Substitutions in an antibody Fv directed at EthD

The surface this binder covers is mostly helical, with exposed glutamates and an arginine set among patches of nonpolar side chains. It belongs to EthD, the ethyl tert-butyl ether degradation protein of Alicyclobacillus.

The target sequence: MVKMVALFQRPENLPEFLAHYEEVHLPLVRQMPGLRKLELHRMYDARGGEANPFLMAEMYFDSRESLLESMKSPEGRAGGKDLQGFASGLVQIMLADVETEEF

The starting antibody Fv: VH: EVQLVQSGAEVKKPGASVKVSCKASGYTSTNLAMHWVRQAPGQGLEWIGGILPDYGAPFYRRKFQGRVTMTADTSTSTVYMELSSLRSEDTAVYYCARGTVDTPTGFAYWGQGTLVTVSS VL: DVQVTQSPSSLSASVGDRVTITCRSSQSVYKIFGKPALSWYLHKPGKAPQLLIYEASTRLSGVPDRFSGSGSGTDFTLTISSLQPEDFATYYCQQKHKIKRTFGQGTKVEIK

Predicted complex (target, then binder):
């Protein structure tokens, strides 16, 4: 299991950013082939105040190959293009290997 | 300030197709999805689906999957809904609708409606 | 798909009456960042629907304060505290699940 992680810096116009994120960007992400799980985090500082990055998305795939293939798909390219529009200079993308331990 | 203007009424025979347009006017900084909703005579509102105009990316209610096609022409700020294999129960007023930045989950803007009549 | 049921299907009332309409979803209404995605609309024949309430309880700007919404989870309510002549219409609730929407069947409010 691997994941793509998107970390978002706080935008100048937060209501506009969140409206686009929920009603445009996430629908594109949900169409990405091979996507197994989507986790969305509205982050806050450890003391309860504002955090920056303020939003984190985690997108889970079965393998690194599945993730990379999904990014190259028309759906994945649409998601990437959309990020360059509404989140230009605000997003950092990382990939991670996932190890899970349940108690 | 945003206005949604739809194409005029249509009369069709069973088995035909109909294509309804919805043109957005007025300024918006975010091009949210355009949704389609219909109301048959004596019935409630029924959500059909929608489209992300900037990507030509439609999403449909399962009931309409295979019969509906939604497209967008961003150069004219117009979206289209085409419904094929028309039946008499498709007789309805068809609306386009959209949210705003402040109300993205609800539909604050509605077109005037387009009556589609399917009769033999 | 999520199912949404309104109650009652119709009611008769007089100007000045308090009206209560309920909306029940087959599953907890979708929330993103903590707010329920449930809306209420007013619809009159020959006109487009009008948004009254969004996020379960937030009135759209310009909507009179006699309209109020409440609820969480699966059960939601629209209340009209003192019915006015212009309020005789059909009312719809709408839930959102991700990008998809489902309307209730409607509640017709008629003059007694």

Every structure here, and every verdict on whether binding rises, falls or holds, is computed rather than measured. Numbering runs sequentially along each chain, without an antibody scheme. Binder residues carry VH or VL, and unmarked residues belong to the target.

At the start, VH L52 and VH Y55 in CDR-H2 lie against V24 and L28, while VL F33 in CDR-L1 covers L18, R42 and L55. In CDR-L3, VL K96 forms salt bridges with E22 and E23, and VL R101 also pairs with E23. Each variant is made from the best design so far, the incumbent, and compared with it.

1. Does VH L52K/VL F33M weaken the interaction with the target? Yes, it is predicted to weaken it greatly. A charge replaces the leucine against V24 and L28, and a flexible chain replaces the ring on L18, R42 and L55. The variant cannot be placed reliably, and either loss of packing could be responsible. The starting design remains the incumbent.

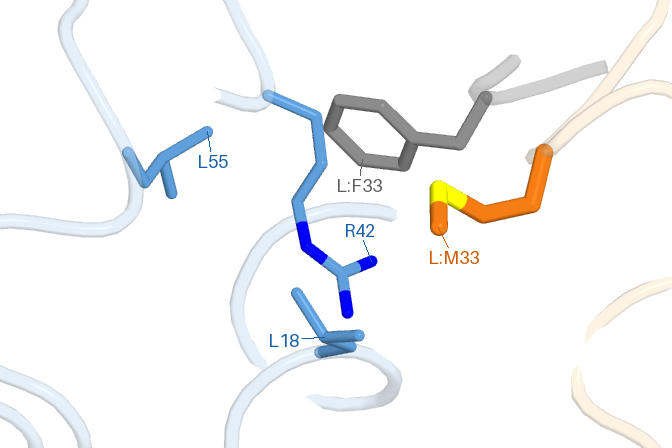
VL F33M overlaid on the earlier pose, with the old side chain gray, the new one orange, and target L18, R42 and L55 blue. Only one of the repeated predictions is pictured each time, with dashes for its possible hydrogen bonds; the discussion ignores those that don't recur across predictions.

2. What is your call on VH Y55W/VH V101R: keep, cut, or indifferent? Cut; predicted binding worsens. VH Y55 rests on V24, L28, A78 and D82 and hydrogen bonds to D82. In the variant the binder sits differently, with the tryptophan against L18, R42, F54 and L55. VH position 101 leaves E16, and its new arginine meets R30, bringing positive charges together.

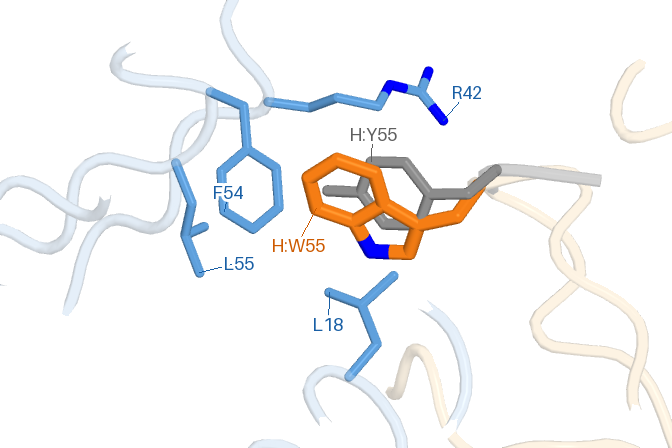
VH Y55W near target L18, R42, F54 and L55, with the old binder overlaid on the new pose.

3. What does VH Y55R/VH V101I do to the interaction? It loosens the modelled interaction severely, and no dependable pose emerges. Arginine could in principle pair with D82, but it lacks the ring that covers V24 and L28. That seems a likelier cause than the slightly larger side chain beside E16, although this variant does not separate the two.

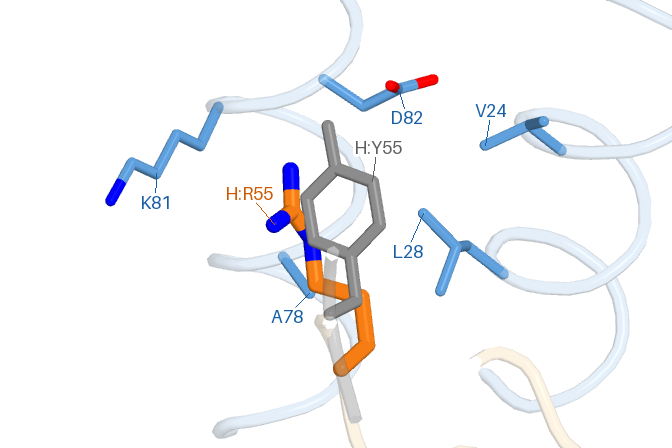
VH Y55R with target V24, L28, A78 and D82.

4. Would you expect VH T30Y/VH Y55W to loosen the binder's hold? Yes, the computed hold is far looser. VH T30 touches H20, and VH Y55 fits between the V24 and L28 patch and D82. Both side chains grow, so crowding is plausible, as is loss of the hydrogen bond to D82, but the pose is too uncertain to tell.

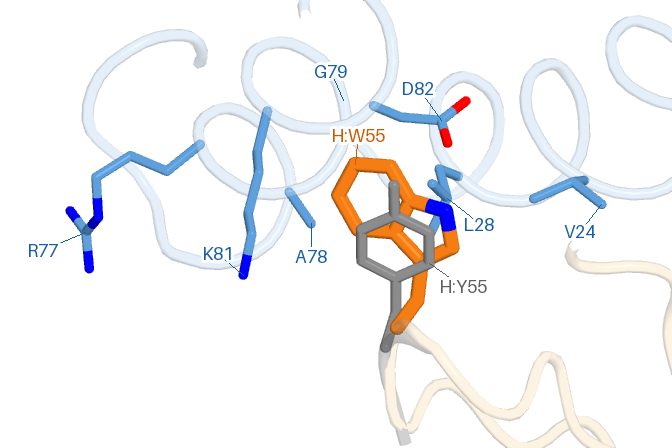
VH Y55W overlaid on the earlier pose, near target V24, L28, A78 and D82.

5. Does the VL F33R variant outperform the incumbent at binding? No, it is predicted to underperform. The binder changes pose, and the arginine lies against P27, L28 and Q31, away from the phenylalanine's site on L18, R42 and L55. Leucines flanked by a target arginine presumably make a poor home for another positive charge.

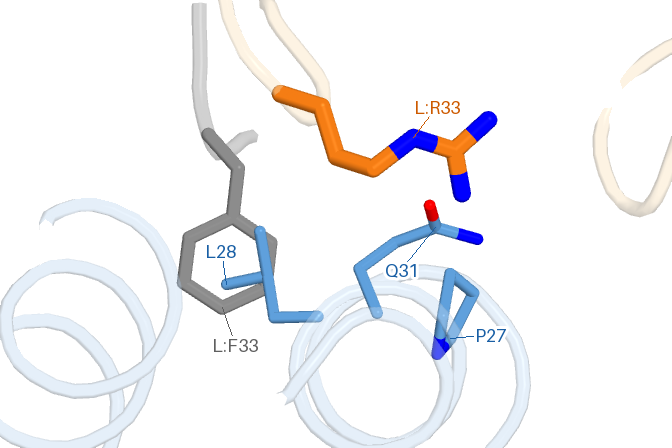
VL F33R near target P27, L28 and Q31, with the old binder overlaid on the new pose.

6. Does VL Y30E/VL F33E weaken the interaction? Yes, the modelled interaction weakens. VL Y30 hydrogen bonds to R30, and one might imagine glutamate forming a salt bridge there. Instead the binder shifts, leaving VL E30 without a lasting partner and VL E33 against L28. Losing the ring over L18 and L55 may again be the trouble.

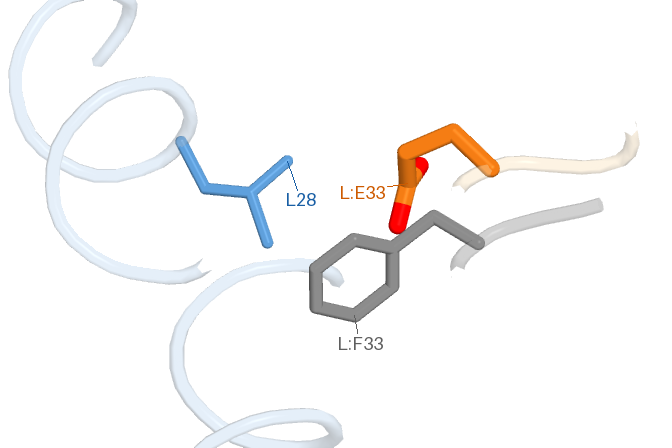
VL F33E near target L28, with the old binder overlaid on the new pose.

7. Keep, cut, or indifferent for VH A33H? Cut; predicted binding is much worse. This CDR-H1 alanine only grazes E23, yet histidine in its place leaves the binder without a credible pose. The ring may be too bulky so near the glutamate that VL K96 and VL R101 both engage.

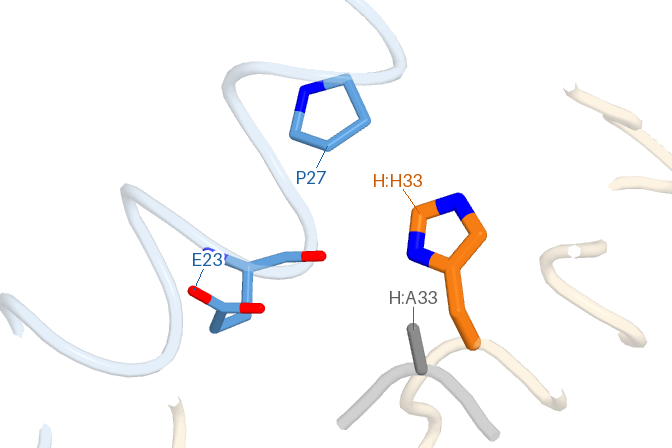
VH A33H with target E23 and P27.

8. Can you say what VH P104G/VL F33W does to the interaction? Nothing notable; it is predicted to hold. Tryptophan keeps L18, R42 and L55 and also reaches Y21. Glycine gives up the proline's contacts with A19 and E23, while VH V101 picks up A19. Gains and losses may cancel, or each substitution may matter little. Neither is carried forward.

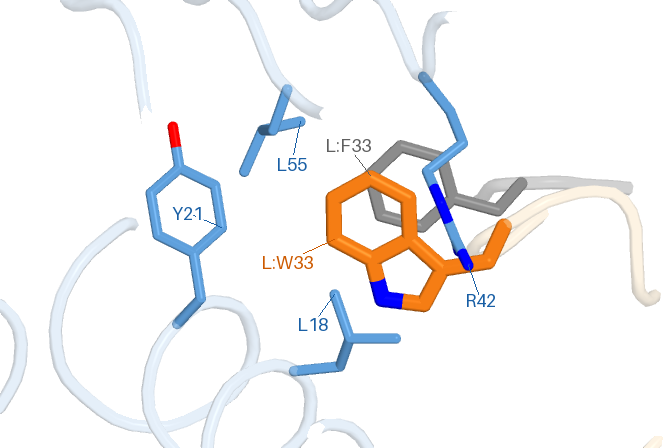
VL F33W with target L18, Y21, R42 and L55.

9. Would you expect VH Y55L to loosen the hold? Yes, the computed hold loosens sharply, with no trustworthy placement of the binder. Here the tyrosine is replaced on its own, and being nonpolar is evidently not enough. The site probably needs the ring's reach across V24, L28 and A78, the hydroxyl's bond to D82, or both.

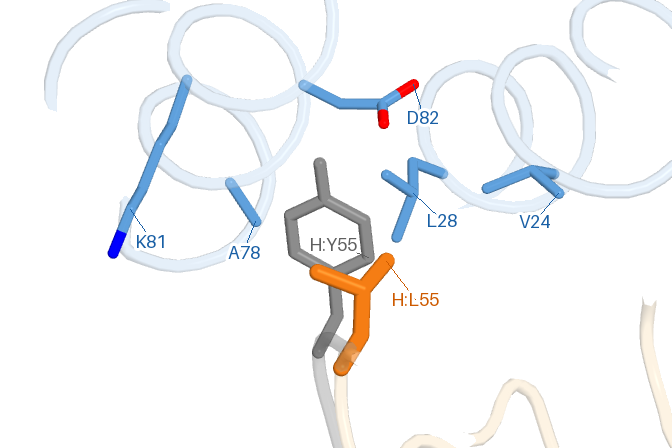
VH Y55L with target V24, L28, A78 and D82.

10. Does the VL I32V variant outperform the incumbent? Yes, it is predicted to bind better, and it becomes the incumbent. Valine, one carbon smaller, still lies against E22. VL K96 now packs against E22 in addition to pairing with it, while VH L52 loses V24. The trim may let the VL loops settle around E22, though the contacts explain the gain only partly.

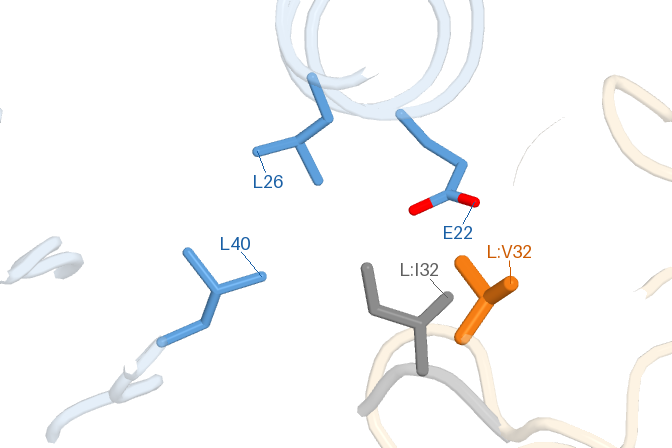
VL I32V with target E22, L26 and L40.

11. Does VH A33H/VL K98Q weaken the interaction? Yes, the prediction is far weaker, and the pose is unresolved. VL K98 lies against the like-charged R30, so a neutral glutamine looks reasonable. But the histidine beside E23 is already very damaging alone, which obscures whatever the glutamine does.

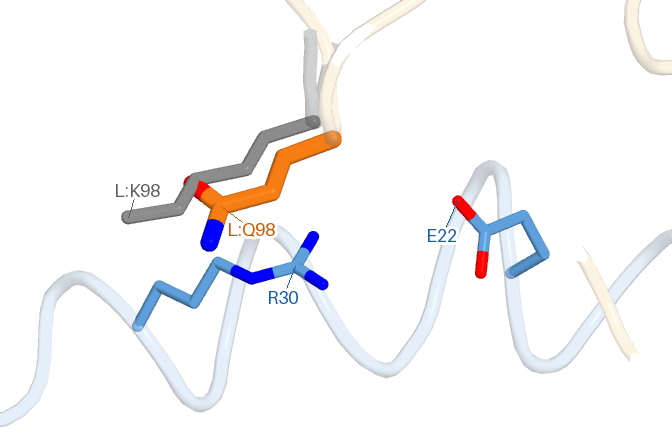
VL K98Q with target E22 and R30.

12. How do you call VH P104A: keep, cut, or indifferent? Indifferent; predicted binding is about flat. In the incumbent this CDR-H3 proline touches A19, and alanine touches both A19 and E23. A methyl group appears to serve as well as the ring. The incumbent keeps its proline.

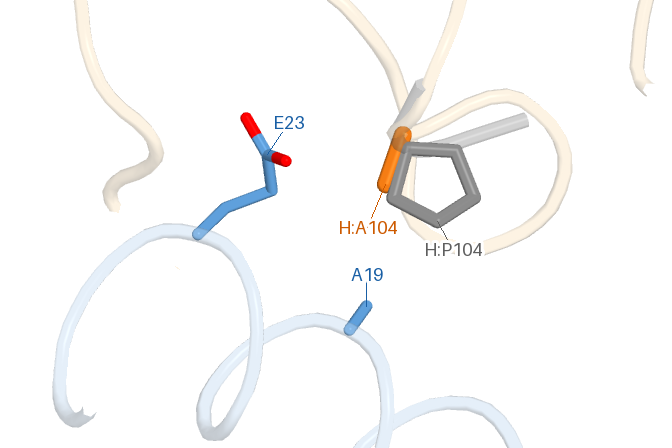
VH P104A with target A19 and E23.

13. What does VH Y55R/VL K96L do to the interaction? It loosens the modelled interaction drastically, leaving no reliable pose. The tyrosine that spans V24, L28, A78 and D82 is gone, and leucine cannot make the lysine's salt bridges to E22 and E23. Since other variants lacking VH Y55 also suffer, the lysine's share is unknown.

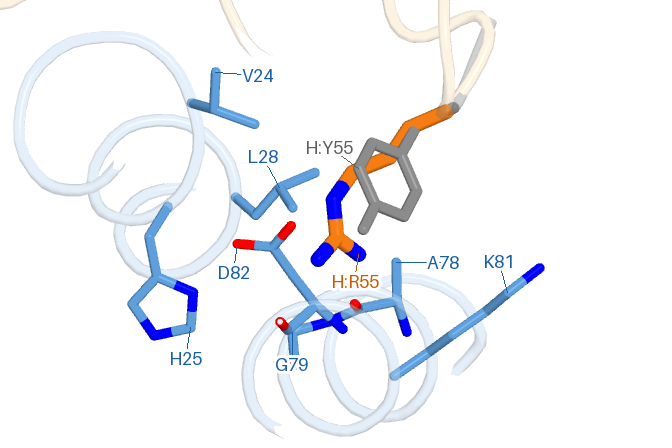
VH Y55R overlaid on the earlier pose, near target V24, L28, A78 and D82.

14. Would you expect VH A33P to loosen the hold? No, it is predicted to tighten it, and it joins VL I32V in the incumbent. Proline sits against E23 where alanine only brushes it, and neighboring VH L32 now meets E23 too, although VH T30 lets go of H20. Unlike histidine, the compact proline seems to fill the gap without crowding it, and it may also steady the loop.

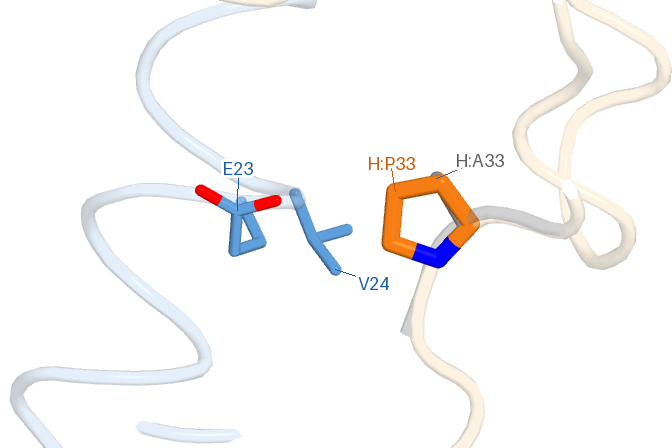
VH A33P with target E23 and V24.

15. Does the VH V101R/VL K98N variant outperform the incumbent? No, its computed binding is worse. The valine touches P15 and E16, whereas the arginine leaves P15 and forms a salt bridge with E16. Asparagine replaces the like-charge pairing at R30 with a hydrogen bond. Both look attractive, so the new contacts hardly explain the result. Elsewhere VH L52 regains V24, but VH Y55 loses it and VL F33 loses Y21, so the aromatic side chains may be less well seated.

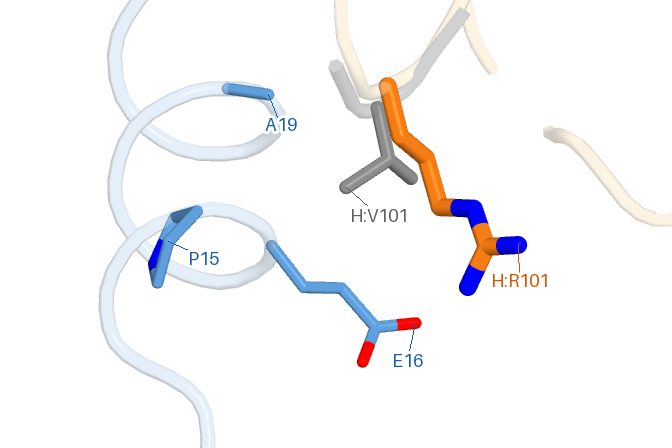
VH V101R with target P15, E16 and A19.

16. Does VH T30Y/VH P33K weaken the interaction? Yes, it is predicted to weaken it greatly. Tyrosine reaches H20, which the threonine no longer holds, and lysine trades the proline's packing on E23 for a salt bridge and a hydrogen bond to that residue's backbone. VH F59 gains P27 and Q31, while VH Y55 loses V24 and VH V101 loses P15. These contacts do not account for so large a drop, though a long side chain at VH position 33 may strain the fit.

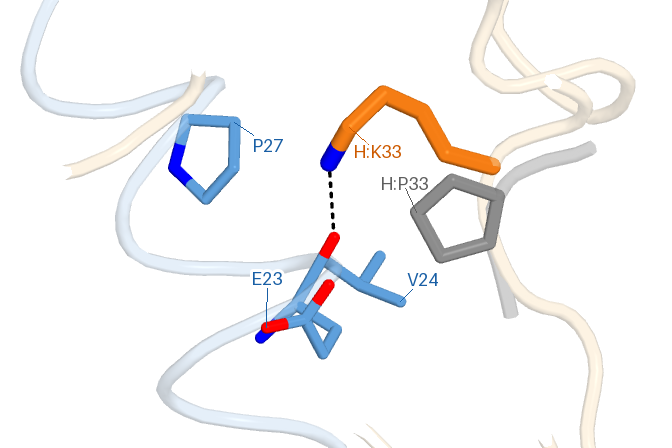
VH P33K with target E23, V24 and P27.

17. Is VL R101K one to keep, one to cut, or indifferent? Indifferent; modelled binding is roughly level, and the arginine stays. It forms a salt bridge with E23, which the shorter lysine scarcely reaches. That bridge seems dispensable when the positive charge remains, perhaps because VL K96 also pairs with E23.

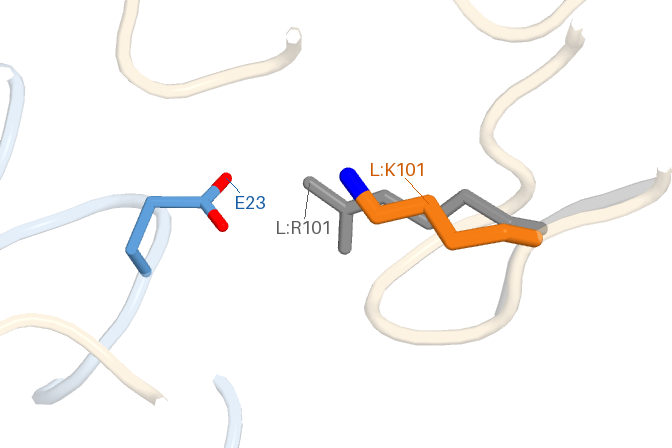
VL R101K with target E23.

18. Can you say what VH A57L/VL I99D does to the interaction? It tightens the predicted interaction, and both substitutions enter the incumbent. Leucine lies against Q31, which alanine only skims. Aspartate gives up the isoleucine's contact with E23, keeps P27 and forms a salt bridge with R30. The charge of VL K98 no longer sits close to R30, and VH L52 regains V24, although VL K96 loses its packing against E22. Added nonpolar contact and better charge pairing may both help, but neither is tested alone.

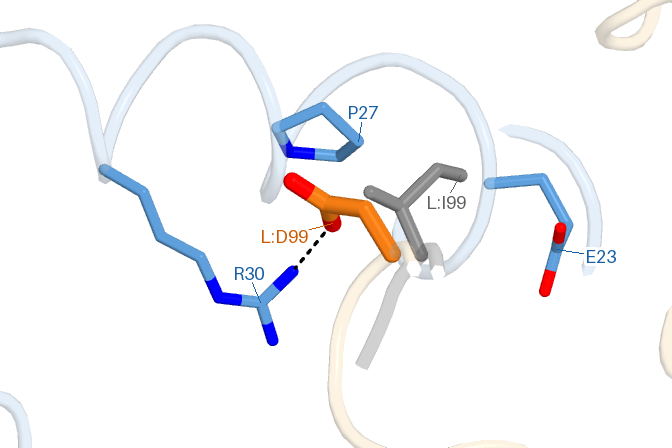
VL I99D with target E23, P27 and R30.

The best design overall carries VH A33P/VH A57L/VL I32V/VL I99D. It is predicted to bind far better than the start, and its interface is modelled with confidence.

Its sequence: VH: EVQLVQSGAEVKKPGASVKVSCKASGYTSTNLPMHWVRQAPGQGLEWIGGILPDYGLPFYRRKFQGRVTMTADTSTSTVYMELSSLRSEDTAVYYCARGTVDTPTGFAYWGQGTLVTVSS VL: DVQVTQSPSSLSASVGDRVTITCRSSQSVYKVFGKPALSWYLHKPGKAPQLLIYEASTRLSGVPDRFSGSGSGTDFTLTISSLQPEDFATYYCQQKHKDKRTFGQGTKVEIK

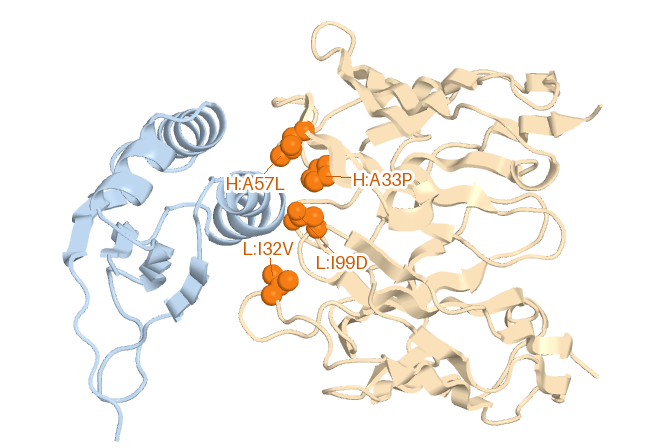
The final complex, with the target pale blue, the binder pale orange, and side chains that differ from the start as orange spheres.

What, then, does this target want from a binder? The predictions favor two aromatic anchors. One is tyrosine at VH 55, lying across V24, L28 and A78 and bonding to D82, with VH L52 alongside. The other is phenylalanine at VL 33, over L18, Y21 and L55, where tryptophan also appears tolerable.

Around E22 and E23, the favored design retains the positive charges of VL K96 and VL R101 and adds compact side chains, valine at VL 32 and proline at VH 33. Farther along the helix, the predictions favor the combination of aspartate at VL 99 facing R30 and leucine at VH 57 against Q31. They leave room for alanine at VH 104 and lysine at VL 101.

They argue against replacing VH Y55, putting a charge at VL 33, or placing a large side chain at VH 33. Lysine at VH 52 and arginine at VH 101 are also suspect, though each appears only beside another substitution. A new salt bridge is no guarantee of better predicted binding, especially when the anchors lose contacts in the same variant.